Shaping a minibinder for an SMI1/KNR4 family protein

How does a small helical protein cover a site where greasy and polar groups sit side by side? That is the problem posed by this SMI1/KNR4 family protein from Comamonadaceae. Exposed methionine, isoleucine and tryptophan side chains lie among carboxylates and backbone groups, which are costly to take out of water unless they find new partners.

The target, possibly one domain of the full protein, is: MHALVELVARWRNEGLDLAEPVSAAQVQAVFSKLGATATPDVLAMYAAIGGMHEMDRELWCLWPLELIERENVDSSPDGVLFADYMINCWCYRLKNNGDGTSAVWVDPPDGSSSVPVARTLAEFFELYKTDATQLLDPAASQ

Our starting binder, 63 residues long, is: SFEERLEELRRLMKERGMNEEKVEKFIEKLKSRSVEERLKKKSEESIDELIEKIVEVLEEFLK

Modelled complex:
């Protein structure tokens, strides 16, 4: 999660309105309500930053728990929505790998099926930092 | 208003030659209370820039 530490520092330097870190118990309560389990990497993410109350300058938003609850009405086999690009134009889901990590999948803007964009949450943030175009549609990016 | 901004976005996307069925589906996806609330926090200039960016980026994805 090296990339996340750097991103949080950048977001604070930009003066963004960031949500307070939240306890593992609070995160698990929300995920359990949605029929899911937050993996250790997801818990670590929300311990570092509680989400964002606005988009960053690149138009990305990591959702606070309140928005996660609002956008995820019922359990979904496709995972828990937790982030977007350009205000819901692309929406990102966490999907439990079963090994203590979560994969990241994207709901593309054309309404087609969700596709994987990162094998882990750490990879998701590394891609965001270094080549975010891979997060939009791996088959169509370039 | 939010509805006027969605109509502006729909019009611009069609002018760019994006697929009409995909544009309508996309616009319906954006019709939500959460999107409206998030846009209320932004200036008119910031919304103009967002719309321009959406049209620019989605042109390749909604053809």
């Amino acid at each position: 999660m090296h990339a996340l530490v750097e991103l949080v520092a950048r977001w604070r330097n930009e003066g963004l309105d960031l949500a307070e870190p939240v306890s593992a118990a609070q995160v698990q309560a929300v995920f359990s309500k949605l029929g899911a389990t937050a993996t250790p990497d997801v818990l670590a993410m929300y311990a570092a930053i509680g989400g964002m109350h606005e988009m960053d300058r690149e138009l990305w938003c990591l959702w606070p728990l309140e928005l996660i609850e609002r956008e995820n009405v019922d359990s979904s086999p496709d995972g828990v929505l937790f982030a977007d690009y350009m205000i819901n134009c692309w929406c990102y889901r966490l999907k439990n790998n079963g090994d203590g990590t979560s994969a990241v999948w994207v709901d593309p803007p054309d309404g087609s099926s969700s596709v994987p964009v990162a094998r882990t949450l750490a990879e998701f943030f590394e891609l965001y930092k270094t080549d975010a175009t891979q997060l939009l549609d791996p088959a169509a990016s370039q | 208003s939010f509805e006027e901004r969605l109509e502006e976005l729909r019009r611009l996307m069609k002018e760019r030659g994006m697929n009409e069925e995909k544009v309508e589906k996309f616009i319906e996806k954006l019709k939500s209370r959460s999107v409206e609330e998030r846009l209320k926090k932004k200036s008119e200039e910031s919304i103009d820039e967002l719309i321009e960016k959406i049209v620019e980026v989605l042109e390749e994805f909604l053809k």

Every structure here, and every gain, loss or lack of change, is estimated by computation rather than measured. Each variant is made from the best design so far, which we call the reference, and compared with it.

We begin with V35Y, in the binder's third helix, where valine rests against target I87 and N88. The modelled interface deteriorates sharply. Tyrosine keeps only the contact with I87, and binder R38 loses its hydrogen bond to target N88. The ring is probably too bulky for this spot.

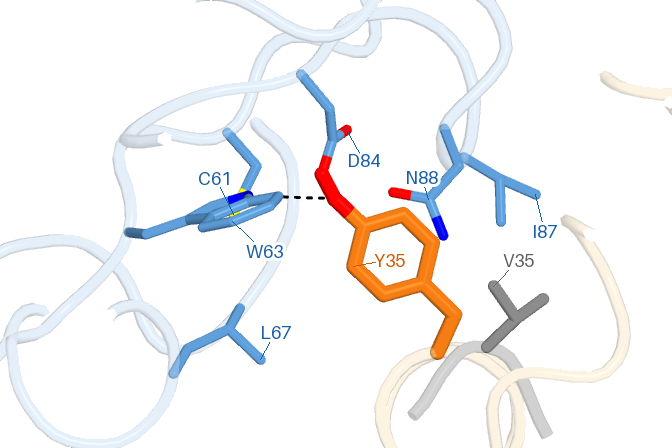
V35Y near target I87 and N88, with the old side chain gray, the new one orange and target residues blue. In every panel, a dashed line is a polar contact in that particular model; the discussion ignores those that don't recur across predictions.

Next, L50E comes with L62H. Binder L50, in the fourth helix, lies against target M86 and I87, while L62, in the binder's tail, touches target D110. We see a large deterioration, and the binder sits differently. The glutamate meets target L59, and the histidine finds no lasting partner. A charge beside a greasy patch is a plausible cause, though either edit could contribute.

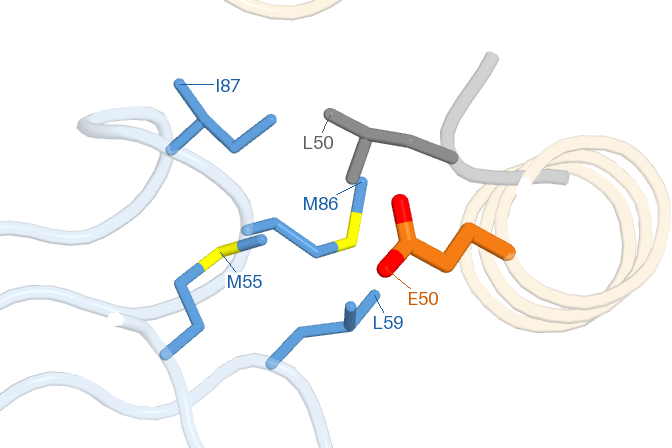
L50E with target M55, L59, M86 and I87.

S34R replaces a third-helix serine that hydrogen-bonds to target E71. The modelled interface deteriorates. Yet arginine forms a salt bridge with E71, touches target W63 and L67, and hydrogen-bonds to target N88. Meanwhile binder R38 loses its hold on target I87 and N88, so the newcomer may gain its contacts at a neighbour's expense.

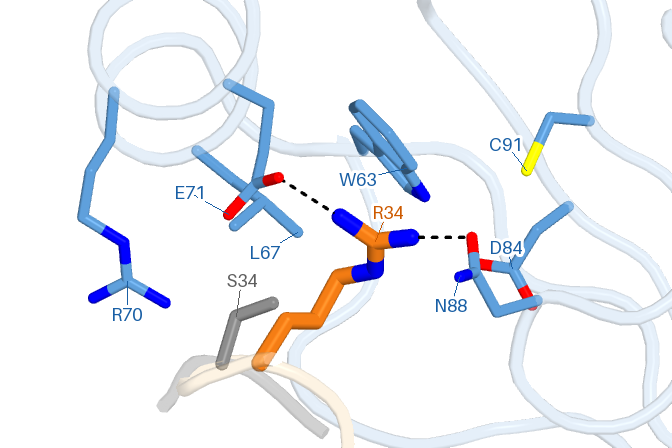
S34R among target W63, L67, E71 and N88.

In the second helix, L30M changes a leucine that leans on target N88. Here the modelled interface improves. Methionine keeps that contact and also reaches target C89, perhaps because an unbranched chain follows the surface more easily. We carry L30M forward.

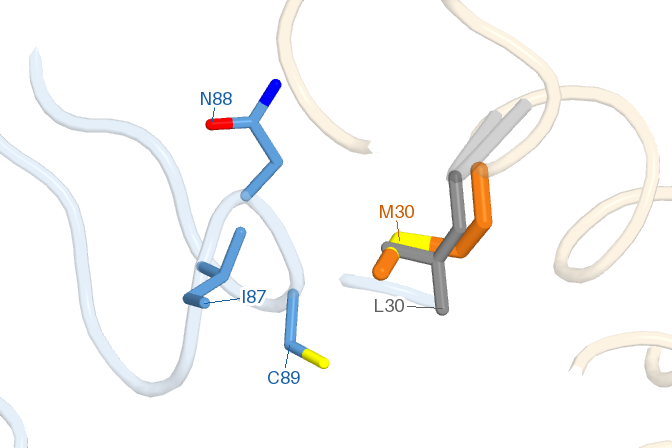
L30M beside target I87, N88 and C89.

Now take K29H with S32N. Binder K29, in the second helix, hydrogen-bonds to the target backbone at N88 and C89, whereas binder S32 sits in a loop without a regular partner. The pair improves the modelled interface, and both edits join the reference. Histidine retains the bond to N88, and asparagine stays unengaged. Binder M30 now reaches target I87 and binder R33 forms a salt bridge with target E71, although binder L50 leaves I87. The benefit may be indirect, and we cannot assign it to either edit.

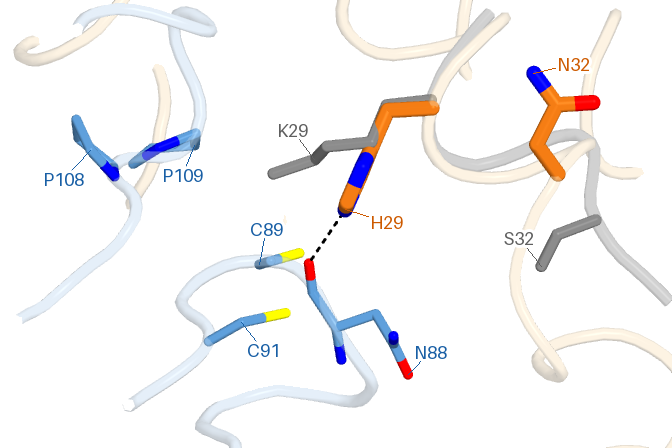
K29H and S32N, with target N88, C89 and P109.

F26I and K53V alter a second-helix phenylalanine lying on target C89 and P109 and a fourth-helix lysine touching target L59. The modelled interface deteriorates greatly. Isoleucine keeps only P109, valine meets target M86, and binder H29 and M30 both lose target N88. Shorter, branched side chains may seat the helices less well, but their separate effects are unknown.

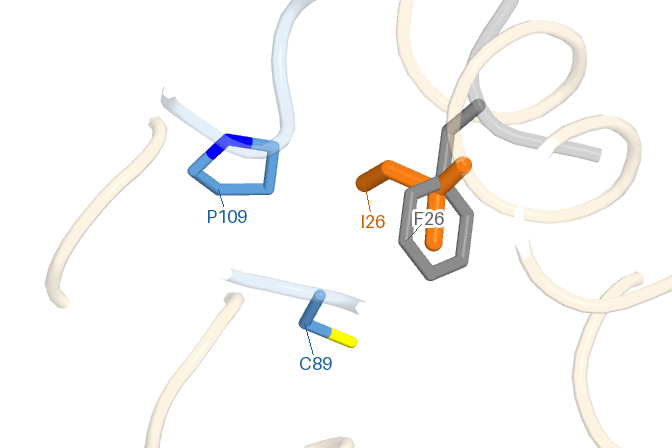
F26I beside target C89 and P109.

What about F26L with H29Q? The phenylalanine again starts on target C89 and P109, and the histidine bonds to the backbone of target N88. The result is a deterioration, even though both replacements preserve those contacts. Among other shifts, binder M30 lets go of target I87 and N88. The original rings may help position the second helix, though this pairing cannot tell us which matters.

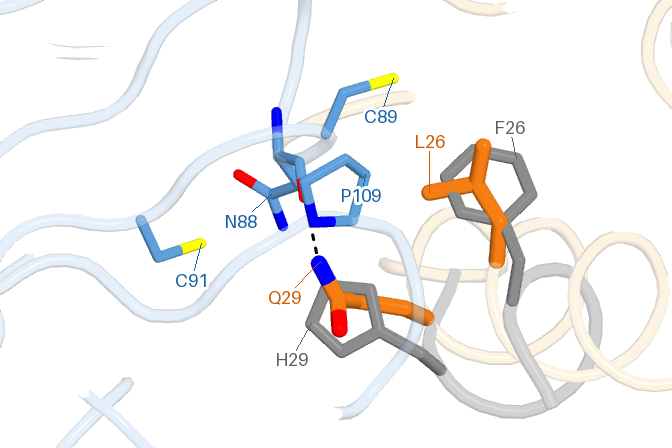
F26L and H29Q with target N88, C89 and P109.

K42M changes a loop lysine that only grazes target M55, and its companion I54M changes a fourth-helix isoleucine resting on target M86 and C89. The modelled interface improves, so both edits enter the reference. Binder M42 settles against target M55, binder M54 keeps the isoleucine's partners, and binder L50 gains target M55, M86 and I87. More continuous nonpolar packing seems to outweigh the losses, which include the salt bridge from binder R33 to target E71. The credit belongs to the pair.

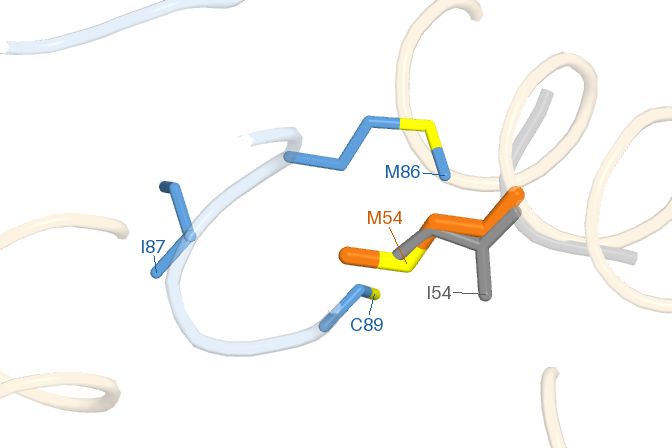
I54M next to target M86, I87 and C89.

Back in the third helix, we combine S34I and R38M. The serine hydrogen-bonds to target E71, while the arginine lies along target L67 and I87 and forms a salt bridge with target D84. This variant's modelled interface deteriorates. Isoleucine touches target W63, L67 and E71, and methionine touches target E54 and I87. The lost polar bonds may be responsible, as may the withdrawal of binder L50 from target M55 and M86.

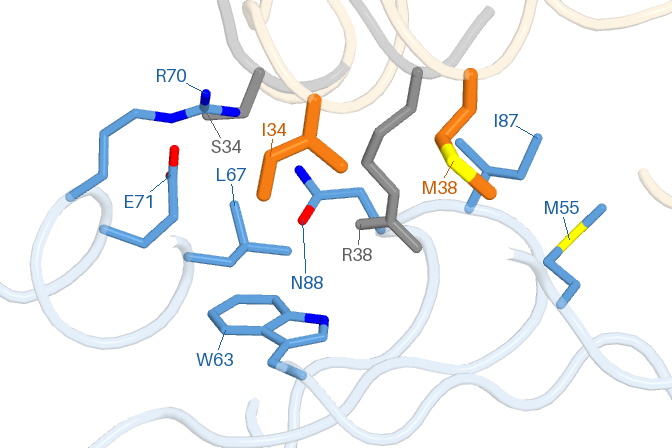
S34I and R38M with target W63, L67, E71 and I87.

R38L replaces that same arginine alone, the partner of target L67, D84 and I87. The deterioration is large. Leucine holds only I87, binder M42 and L50 both leave target M55, and L50 also leaves target M86. This suggests that arginine supports the neighbouring packing as well as supplying a charge.

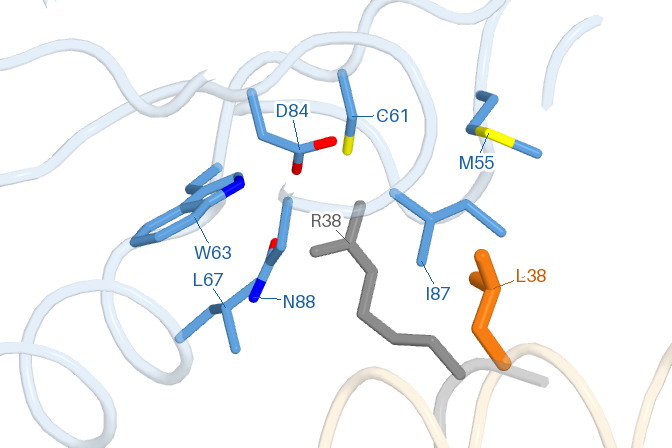
R38L among target M55, L67, D84 and I87.

S34E and M54Q change the binder's serine at target E71 and its methionine on target M86 and C89. The modelled interface is essentially unchanged. Glutamate touches target L67 and E71 and forms a salt bridge with target R70, but binder E37 loses its own bridge to R70. Glutamine keeps the methionine's contacts and adds a hydrogen bond to the M86 backbone. Gains and losses may simply cancel.

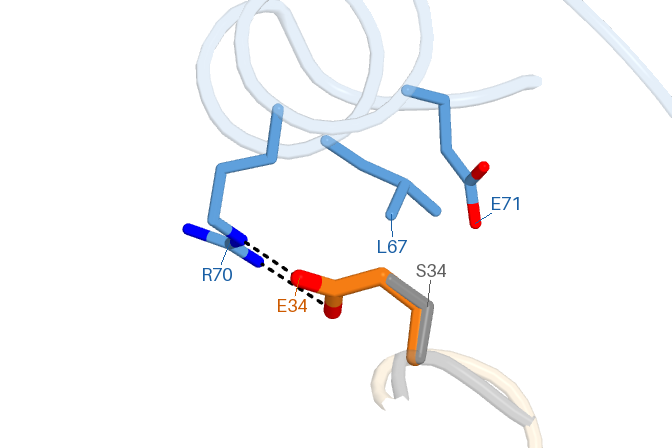
S34E with target L67, R70 and E71.

M42Q puts an amide in place of the loop methionine that lies against target M55. The modelled interface holds about level. Glutamine only brushes M55, and binder L50 loses target M55 and M86, so these contacts appear dispensable here. The reference keeps its methionine.

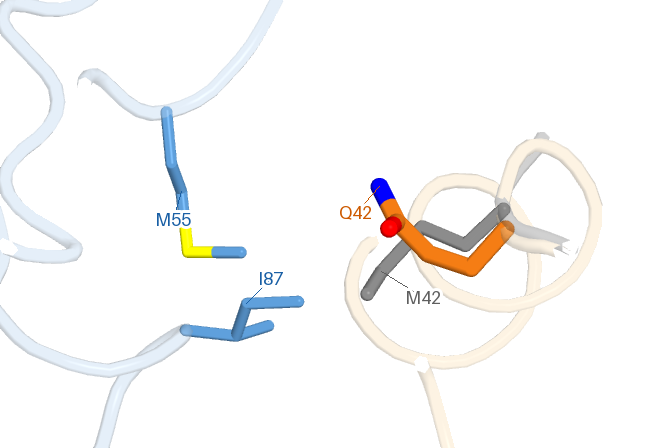
M42Q near target M55 and I87.

Consider H29S with R38E. The histidine bonds to the backbone of target N88, and the arginine meets target L67, D84 and I87. The modelled interface deteriorates severely. Serine makes no persistent contact, and glutamate retains only I87. Giving up the backbone bond and the salt bridge together is a likely cause.

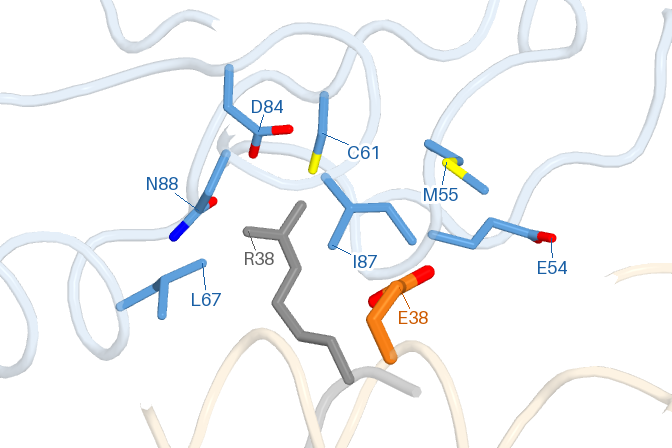
R38E with target E54, L67, D84 and I87.

R38E now comes with L62M, pairing the change opposite target D84 with one at the tail leucine, which touches target P109 and D110. Overall, the modelled interface neither improves nor deteriorates appreciably. Glutamate again keeps only target I87, methionine preserves the tail's contacts, and binder K22 gains a salt bridge with target D110. That bridge may compensate, but the contacts do not fully explain why losing arginine is tolerated here. The reference stays as it is.

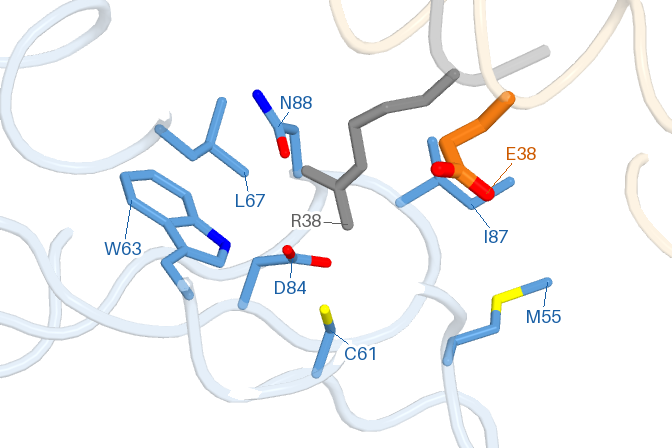
R38E with target W63, L67, D84 and I87.

I47V trims a fourth-helix isoleucine that has no sustained contact with the target. We find no real change in the modelled interface. Valine makes no such contact either, so the missing carbon probably matters little to it.

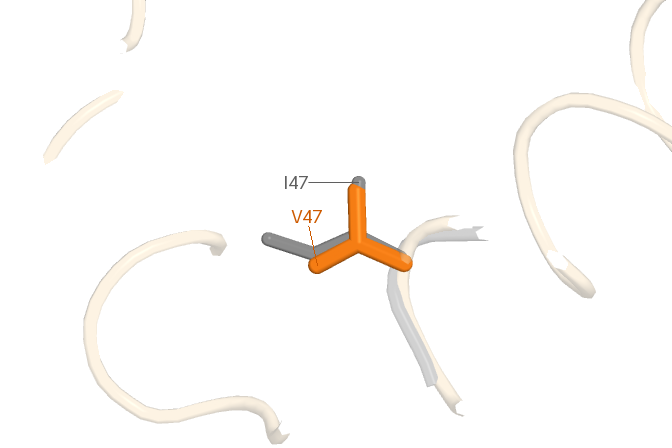
I47V, with no target residue close enough to be drawn.

K53A shortens the fourth-helix lysine that lies across target L59 and M86. The modelled interface fares about the same. Alanine scarcely reaches either residue, which suggests that the lysine's packing contributes little.

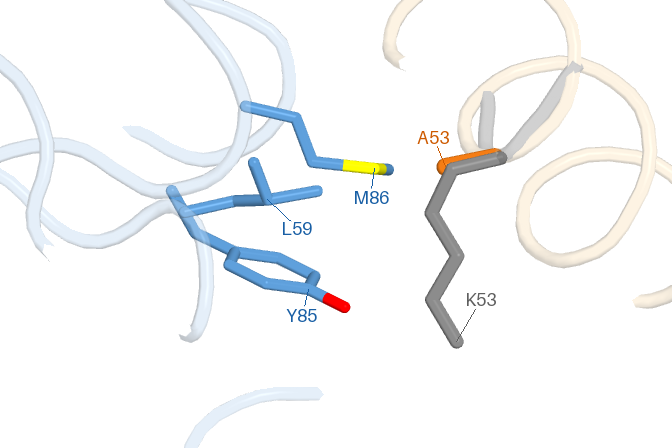
K53A beside target L59, Y85 and M86.

The best design overall is therefore the one carrying K29H, L30M, S32N, K42M and I54M. Its modelled interface is greatly improved over the start and is predicted with confidence.

Its sequence is: SFEERLEELRRLMKERGMNEEKVEKFIEHMKNRSVEERLKKMSEESIDELIEKMVEVLEEFLK

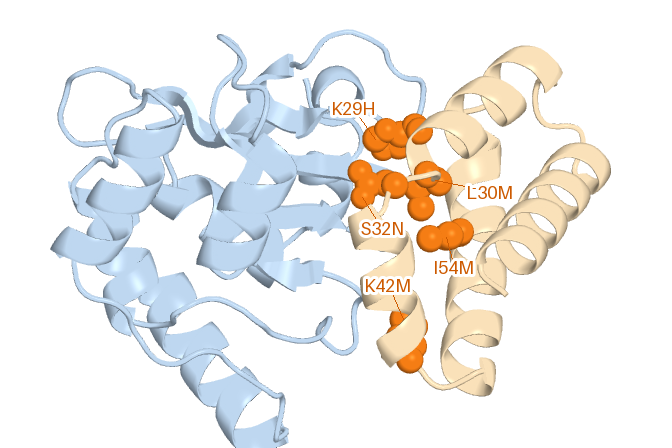
The whole final complex, with the target pale blue, the binder pale orange and side chains that differ from the start as orange spheres.

So what does this target want? The predictions favor a broad nonpolar face over target M86, I87, C89, W90 and P109, supplied by binder F26, V35, L50 and M54, together with V57, L58 and F61, which remain untested. They favor methionine over leucine at binder position 30 and compact valine over tyrosine at 35. Phenylalanine at 26 and leucine at 50 look worth keeping, though that evidence comes from paired edits.

Around that face, the predictions favor matched polar partners: binder H29 on the backbone of target N88, binder S34 at target E71, and binder R38 at target D84. That arginine is the safer choice, although one combination does as well without it. The binder has latitude at positions 42, 47 and 53, where glutamine, valine and alanine respectively are tolerated, and it accepts glutamate at 34 together with glutamine at 54. The changes to avoid, by these predictions, are a large ring at 35, arginine at 34, leucine at 38 and, less certainly, a charge at 50 or a side chain at 29 too short to reach the target's backbone.